# An antibody Fv at the surface of ferredoxin

The target is ferredoxin: MKDPKGRKVVGFDKHVFVCENKRDSGHPRECCYRKSKDDIKTLFKKELEYYAKENIRINSAGCLDFCEQGPTIVIYPEGVWYSVMNPEKDIPEIVKEHLIDGNVVKRCLIEL

The starting antibody Fv is: VH: EVQLVESGGGLVQPGGSLKLSCAASGFTLSDYQMNWVRQAPGKGLEWVARINSKLVFSDTYYADSVKDRFTISRDDSKNTAYLQMNNLKTEDTAVYYCARLYFSTEDPSDYWGQGTLVTVSS VL: QTVVTQEPSLTVSPGGTVTLTCGSSTGAITDRISVNWVQQKPGQAPRGLIGSTNIRISGTPARFSGSLLGGKAALTLSGVQPEDEAEYYCLLRGSKPKVFGGGTKLTVL

Computed backbone of the complex, before any changes:
Amino acid sequence: MKDPKGRKVVGFDKHVFVCENKRDSGHPRECCYRKSKDDIKTLFKKELEYYAKENIRINSAGCLDFCEQGPTIVIYPEGVWYSVMNPEKDIPEIVKEHLIDGNVVKRCLIEL
Amino acid sequence: EVQLVESGGGLVQPGGSLKLSCAASGFTLSDYQMNWVRQAPGKGLEWVARINSKLVFSDTYYADSVKDRFTISRDDSKNTAYLQMNNLKTEDTAVYYCARLYFSTEDPSDYWGQGTLVTVSS
Amino acid sequence: QTVVTQEPSLTVSPGGTVTLTCGSSTGAITDRISVNWVQQKPGQAPRGLIGSTNIRISGTPARFSGSLLGGKAALTLSGVQPEDEAEYYCLLRGSKPKVFGGGTKLTVL
Repeated sequence: MKDPKGRKVVGFDKHVFVCENKRDSGHPRECCYRKSKDDIKTLFKKELEYYAKENIRINSAGCLDFCEQGPTIVIYPEGVWYSVMNPEKDIPEIVKEHLIDGNVVKRCLIEL
Repeated sequence: EVQLVESGGGLVQPGGSLKLSCAASGFTLSDYQMNWVRQAPGKGLEWVARINSKLVFSDTYYADSVKDRFTISRDDSKNTAYLQMNNLKTEDTAVYYCARLYFSTEDPSDYWGQGTLVTVSS
Repeated sequence: QTVVTQEPSLTVSPGGTVTLTCGSSTGAITDRISVNWVQQKPGQAPRGLIGSTNIRISGTPARFSGSLLGGKAALTLSGVQPEDEAEYYCLLRGSKPKVFGGGTKLTVL
């Protein structure tokens, strides 16, 4: 079976999963939807347009089970978990430092 | 106190090999991206190689001038980074520095070693 | 094959103001390209002064400031002191590979 897009390998150099879980109003646990006014996935995609063509994928995901720390993302293959509390500031830094330059953005790390 | 100490420089003939060490104290080296930078006599700084932190899989990157000849590595148990240099050329003659370069306001520090001299000469 | 260009030399009087620039062959330097500035005095190891284009690294005197100016990164020294005589390098840290400029030799008087 050939890939319809002609690709020879699977996966991406970086794969970002954005928690977009939404809980009903009044639910006792937090959700990433209620904590964020911005479309984090869209902000990531727009920011990546400033860089040369990179093999980086941004996808939405359901609950990643860390909503109290959220809005939550996880970046693979490393499995690094970030809280994106200020998307307009945090997303450009995560793209520039982590996705492009390979530096962990420690201020955004989820640490328990 | 953070310190970086390079060692392993010396005189070597063209085609030879050397392994440089960068011993770190005052921080856990594997938590940071580490860089090798060289300076030929009377010349400017040239970035050589980097190894990313362990959290991002210790990925390595090289300048085109040294690619396939140099290998950066790290031994976490010794808190030491290395630069294995093979097939050395006269243009590799330089002082070699290891550095933990600034990248974020939360850690607003920049650290360099004193350098170690590599001379590649017949 | 990015080339990073700096003024080869500049002269300034003590107490004066000087601006060093850093330009890239691949286009304008924007806030998406992290630029570090590094000072090196004769016989010494390099020392970081400015990171992420405009952030003073710990221990950098307030007379040093970084900015973007006309598509270039700029290092401005206000109230220059004799001990500022050194070579200054910019580093484009957010490019692949990382690239140093050729360096600017600053002569104080």

Residues are numbered sequentially along each chain. The site centres on a target helix bearing Lys96, Glu97 and Asp101, and on the following loop, Gly102 to Val104. Pro77, Glu78 and Val80 lie beside that loop, facing CDR-H2, while the light chain reaches across to the target's Glu47, Tyr50, Tyr51 and Glu54. All structures and outcomes here are computed predictions, not laboratory measurements.

## The helix and its adjoining loop

The first candidate, threonine in place of heavy-chain Gln33, is predicted to impair binding relative to the starting design. This CDR-H1 glutamine hydrogen-bonds to the target's Asn103 and to the backbone of its Asp101, whereas threonine cannot be placed reliably. The shorter, branched side chain probably fails to span the gap.

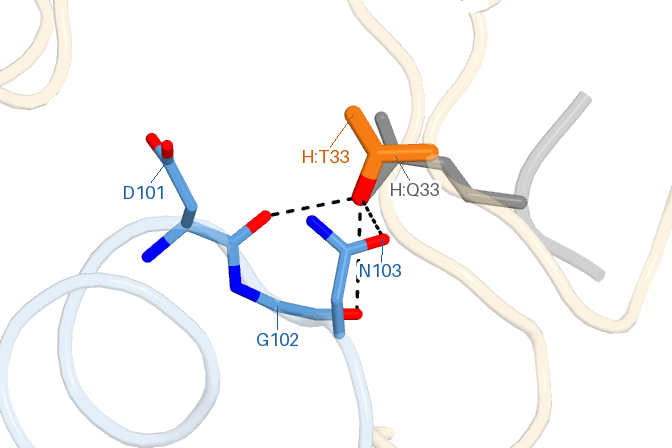
Threonine (orange) in place of heavy-chain Gln33 (gray), with target Asp101, Gly102 and Asn103 in blue. These views use one predicted model apiece and draw its polar contacts as dashes; the text counts only contacts that most of the models share.

Tryptophan in place of heavy-chain Ser104, in CDR-H3, leaves predicted affinity about level. Serine only grazes target Glu93. Tryptophan hydrogen-bonds to it, lies against both it and target Glu97, and adds a backbone hydrogen bond to the latter. However, heavy-chain Glu106 loses its salt bridge to target Arg107, which may cancel the gain. Serine stays.

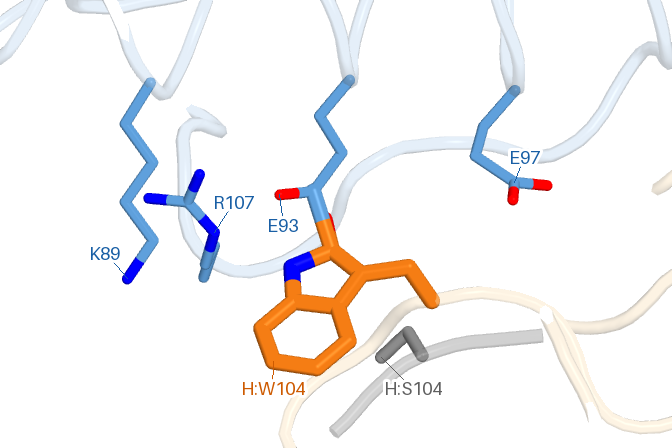
Tryptophan in place of heavy-chain Ser104, with target Lys89, Glu93, Glu97 and Arg107.

With leucine in place of light-chain Arg93, predicted affinity falls. From CDR-L3, arginine forms salt bridges with target Glu97 and Asp101. Leucine has no well-defined position, presumably because a hydrocarbon offers these carboxylates neither charge nor hydrogen bonds.

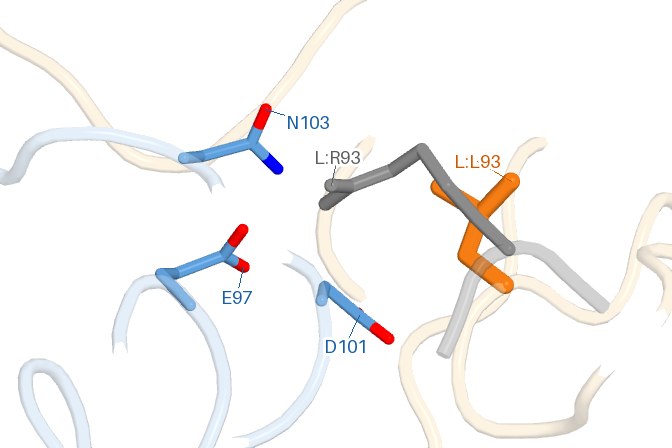
Leucine in place of light-chain Arg93, with target Glu97, Asp101 and Asn103.

Serine in place of heavy-chain Leu55 comes out behind in the prediction. This CDR-H2 leucine rests on target Val80 and Val104, while serine's placement is uncertain. A small polar group seems a poor cover for the nonpolar patch.

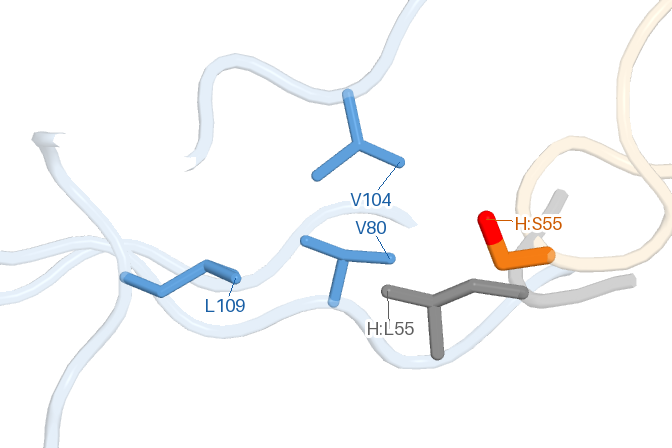
Serine in place of heavy-chain Leu55, with target Val80, Val104 and Leu109.

Histidine in place of light-chain Arg93 is predicted to be damaging. The salt bridges to target Glu97 and Asp101 give way to a side chain with no clear position. Histidine is shorter than arginine and mostly uncharged at neutral pH, which suggests that polarity alone is insufficient here. The starting Fv remains the best design so far.

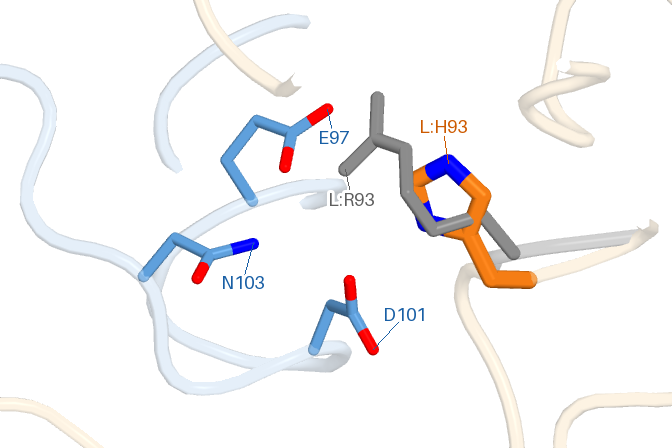
Histidine in place of light-chain Arg93, with target Glu97, Asp101 and Asn103.

## Where CDR-H3 and CDR-L3 meet the target

Lysine in place of heavy-chain Phe103 is predicted to be tolerated, without advantage. The phenyl ring sits against target Glu97 and Asn103. Lysine keeps only the Asn103 contact but adds a hydrogen bond to the backbone of target Val104. Elsewhere, heavy-chain Tyr32 loses its hydrogen bond to target Lys106, and heavy-chain Leu55 leaves target Val80. Gains and losses appear to balance, and the mutation is not kept.

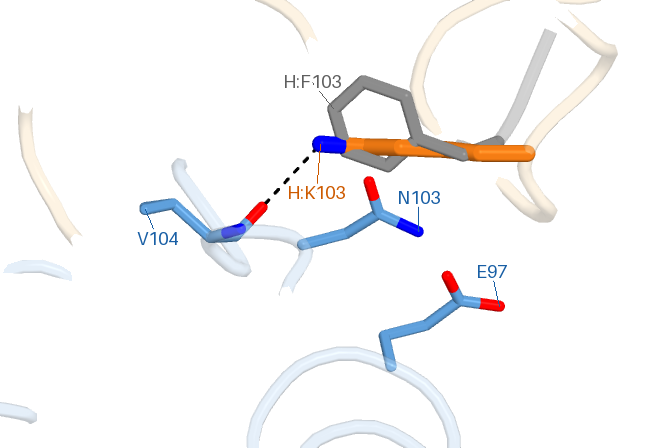
Lysine in place of heavy-chain Phe103, with target Glu97, Asn103 and Val104.

Asparagine in place of light-chain Lys98 gives lower predicted affinity. Lysine pairs with target Asp101, while the shorter, neutral amide cannot be located with confidence. Light-chain Arg93 and heavy-chain Arg50 also engage this aspartate, yet they apparently do not make the lysine redundant.

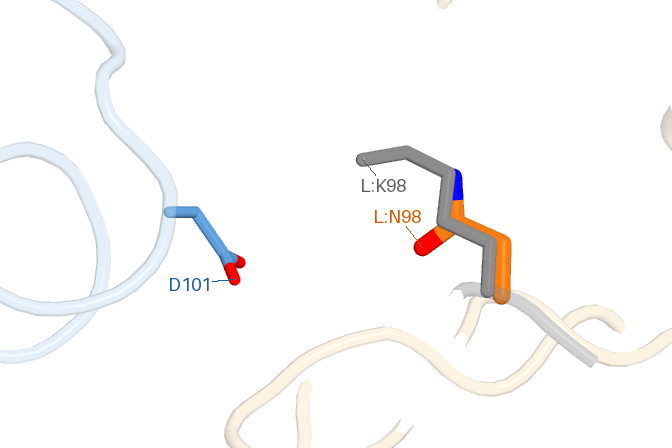
Asparagine in place of light-chain Lys98, with target Asp101.

Tyrosine in place of heavy-chain Phe103 is predicted to improve binding. It preserves the ring's contacts with target Glu97 and Asn103 and adds a hydrogen bond to the backbone of target Val104, although heavy-chain Gln33 loses its bond to target Asn103. Lysine reaches the same backbone but gives up the Glu97 contact, so the benefit probably lies in having both ring and donor. This candidate becomes the best design so far.

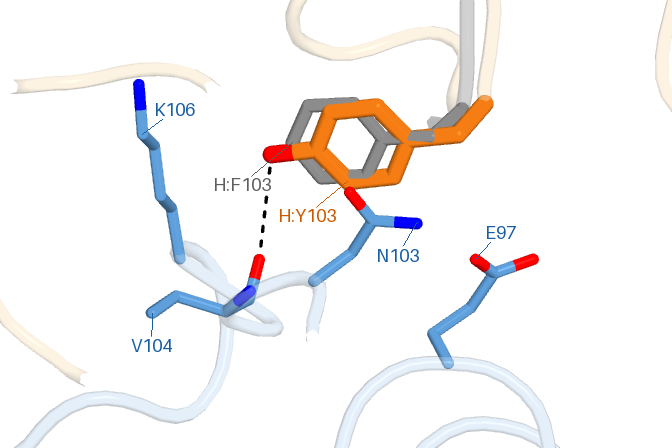
Tyrosine in place of heavy-chain Phe103, with target Glu97, Asn103, Val104 and Lys106.

## The surface facing CDR-H1 and CDR-H2

With leucine in place of heavy-chain Phe57, predicted affinity rises. Both side chains lie against target Pro77 and Glu78. A backbone hydrogen bond from light-chain Asp31 to target Lys96, seen in the starting design, reappears, but the local contacts do not explain the gain. Leu57 is carried forward with Tyr103 in the heavy chain.

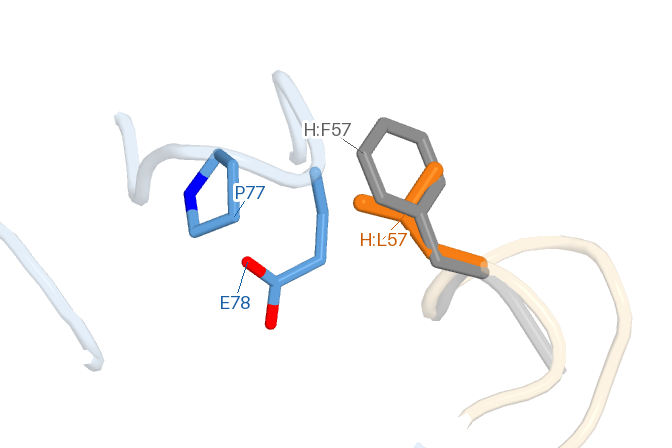
Leucine in place of heavy-chain Phe57, with target Pro77 and Glu78.

Asparagine in place of heavy-chain Gln33 comes out far behind the best design so far in the prediction. Shorter by one methylene, it bonds to target Asn103 instead of the backbone of target Asp101. Heavy-chain Asn52 trades its packing against target Gly102 for a hydrogen bond to that residue's backbone. The salt bridge from heavy-chain Asp107 to target Lys106 disappears, as does the hydrogen bond from light-chain Ser34 to target Glu97. A misplaced amide here may unsettle the wider interface.

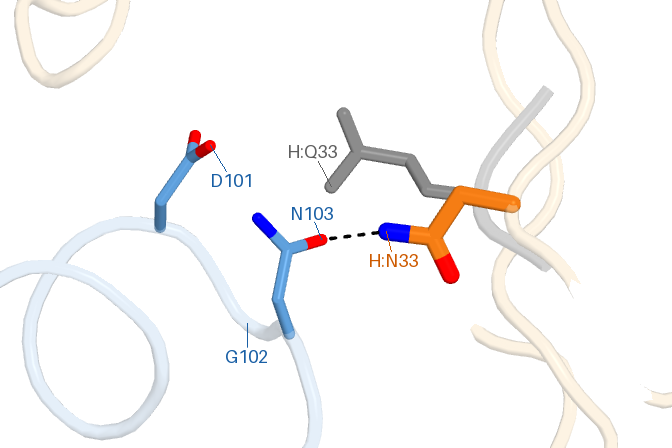
Asparagine in place of heavy-chain Gln33, with target Asp101, Gly102 and Asn103.

Aspartate in place of heavy-chain Leu55 is predicted to impair binding. Leucine now covers target Val80, Val104 and Leu109, whereas aspartate merely brushes the valines and target Glu78. As with serine, lost hydrophobic contact is the likely cause, perhaps compounded here by repulsion from the glutamate.

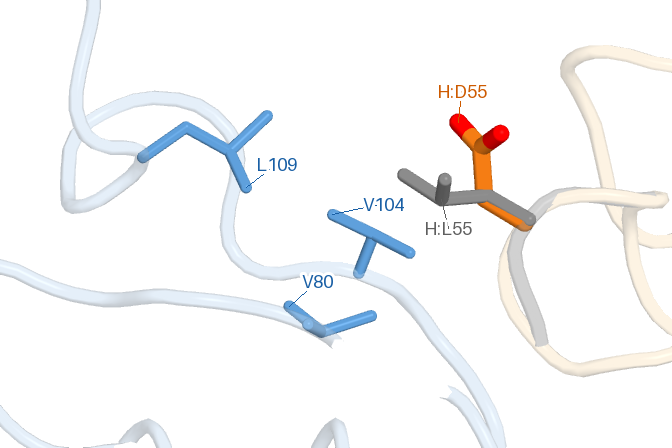
Aspartate in place of heavy-chain Leu55, with target Val80, Val104 and Leu109.

With tyrosine in place of heavy-chain Gln33, predicted affinity falls steeply. Glutamine's bond to the backbone of target Asp101 is lost, and the ring's position is unresolved. Taken with threonine and asparagine, this suggests a need for glutamine's particular reach and slender shape.

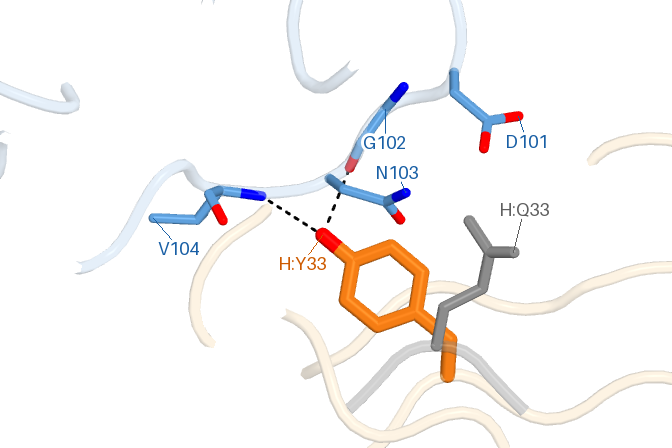
Tyrosine in place of heavy-chain Gln33, with target Asp101, Gly102, Asn103 and Val104.

Leucine in place of heavy-chain Val56 is predicted to be advantageous. Valine touches target Glu78 and His98. Leucine keeps both and extends to target Gly102, Asn103 and Val104, while heavy-chain Gln33 gains a hydrogen bond to the Gly102 backbone. The longer side chain seems to fill space along the loop, and this candidate becomes the best design so far.

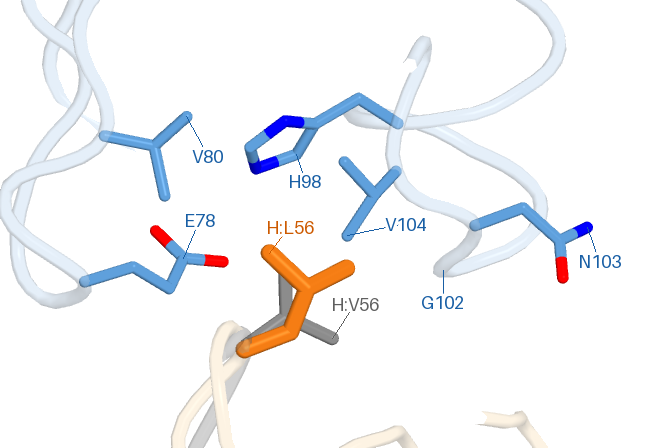
Leucine in place of heavy-chain Val56, with target Glu78, Val80, His98 and Gly102 to Val104.

Glutamine in place of heavy-chain Asn52 makes little difference to predicted binding. Either amide rests against target Gly102. Heavy-chain Arg50 loses its packing against target Asp101 and its bond to that backbone, and light-chain Ser34 loses its bond to target Lys96, at no evident net cost. Asparagine is retained.

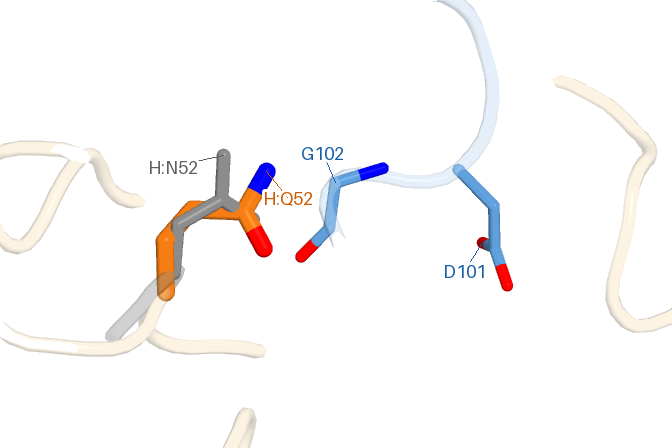
Glutamine in place of heavy-chain Asn52, with target Asp101 and Gly102.

## Around target Lys106

Glutamate in place of heavy-chain Asp107, in CDR-H3, comes out about even in the prediction. Aspartate forms a salt bridge with target Lys106, while glutamate makes no lasting target contact. The backbone bond from light-chain Asp31 to target Lys96 also drops away. The salt bridge therefore appears to contribute little, and the mutation is not adopted.

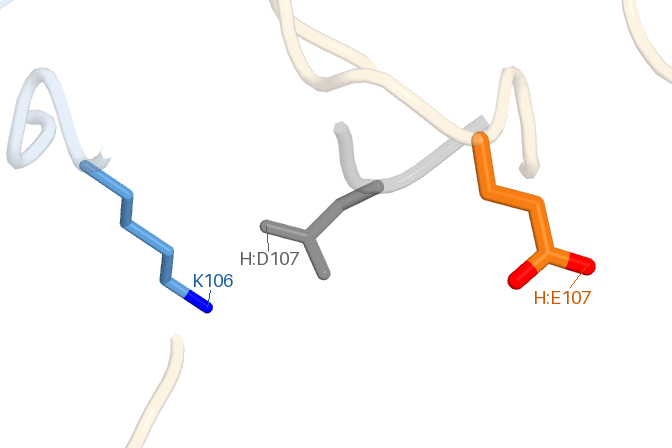
Glutamate in place of heavy-chain Asp107, with target Lys106.

## The whole interface

The best design overall has leucine in place of Val56, leucine in place of Phe57 and tyrosine in place of Phe103, all in the heavy chain. Its predicted affinity is far higher than that of the starting Fv, and its interface is modelled with confidence.

Its sequence is: VH: EVQLVESGGGLVQPGGSLKLSCAASGFTLSDYQMNWVRQAPGKGLEWVARINSKLLLSDTYYADSVKDRFTISRDDSKNTAYLQMNNLKTEDTAVYYCARLYYSTEDPSDYWGQGTLVTVSS VL: QTVVTQEPSLTVSPGGTVTLTCGSSTGAITDRISVNWVQQKPGQAPRGLIGSTNIRISGTPARFSGSLLGGKAALTLSGVQPEDEAEYYCLLRGSKPKVFGGGTKLTVL

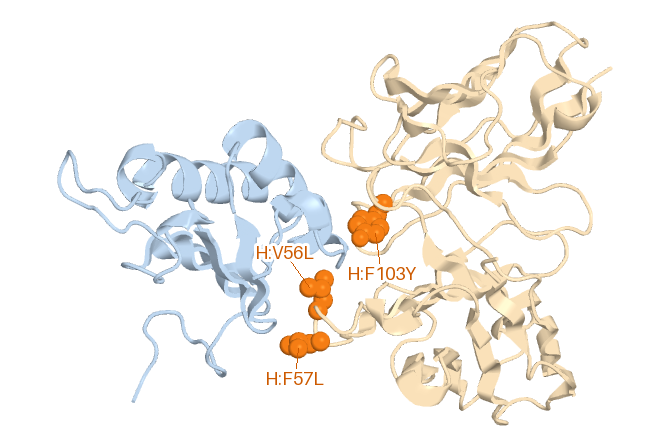
The final complex, with ferredoxin in pale blue, the Fv in pale orange and heavy-chain Leu56, Leu57 and Tyr103 as orange spheres.

Against this target, the predictions favor long, positively charged side chains facing Glu97 and Asp101 on its helix, as light-chain Arg93 and Lys98 provide. They favor leucines at heavy-chain positions 55 to 57, covering the target surface from Pro77 and Val80 across to Val104 and Leu109. They also favor donors that reach the target's backbone: glutamine at heavy-chain position 33 for Asp101 and Gly102, and tyrosine at heavy-chain position 103 for Val104, with its ring against target Glu97 and Asn103.

The predictions argue against removing those light-chain charges, putting a small polar or acidic residue at heavy-chain position 55, or using a shorter or bulkier side chain at heavy-chain position 33. Heavy-chain positions 52, 104 and 107 accept the mutations tried without predicted benefit, even where the new side chain makes additional contacts.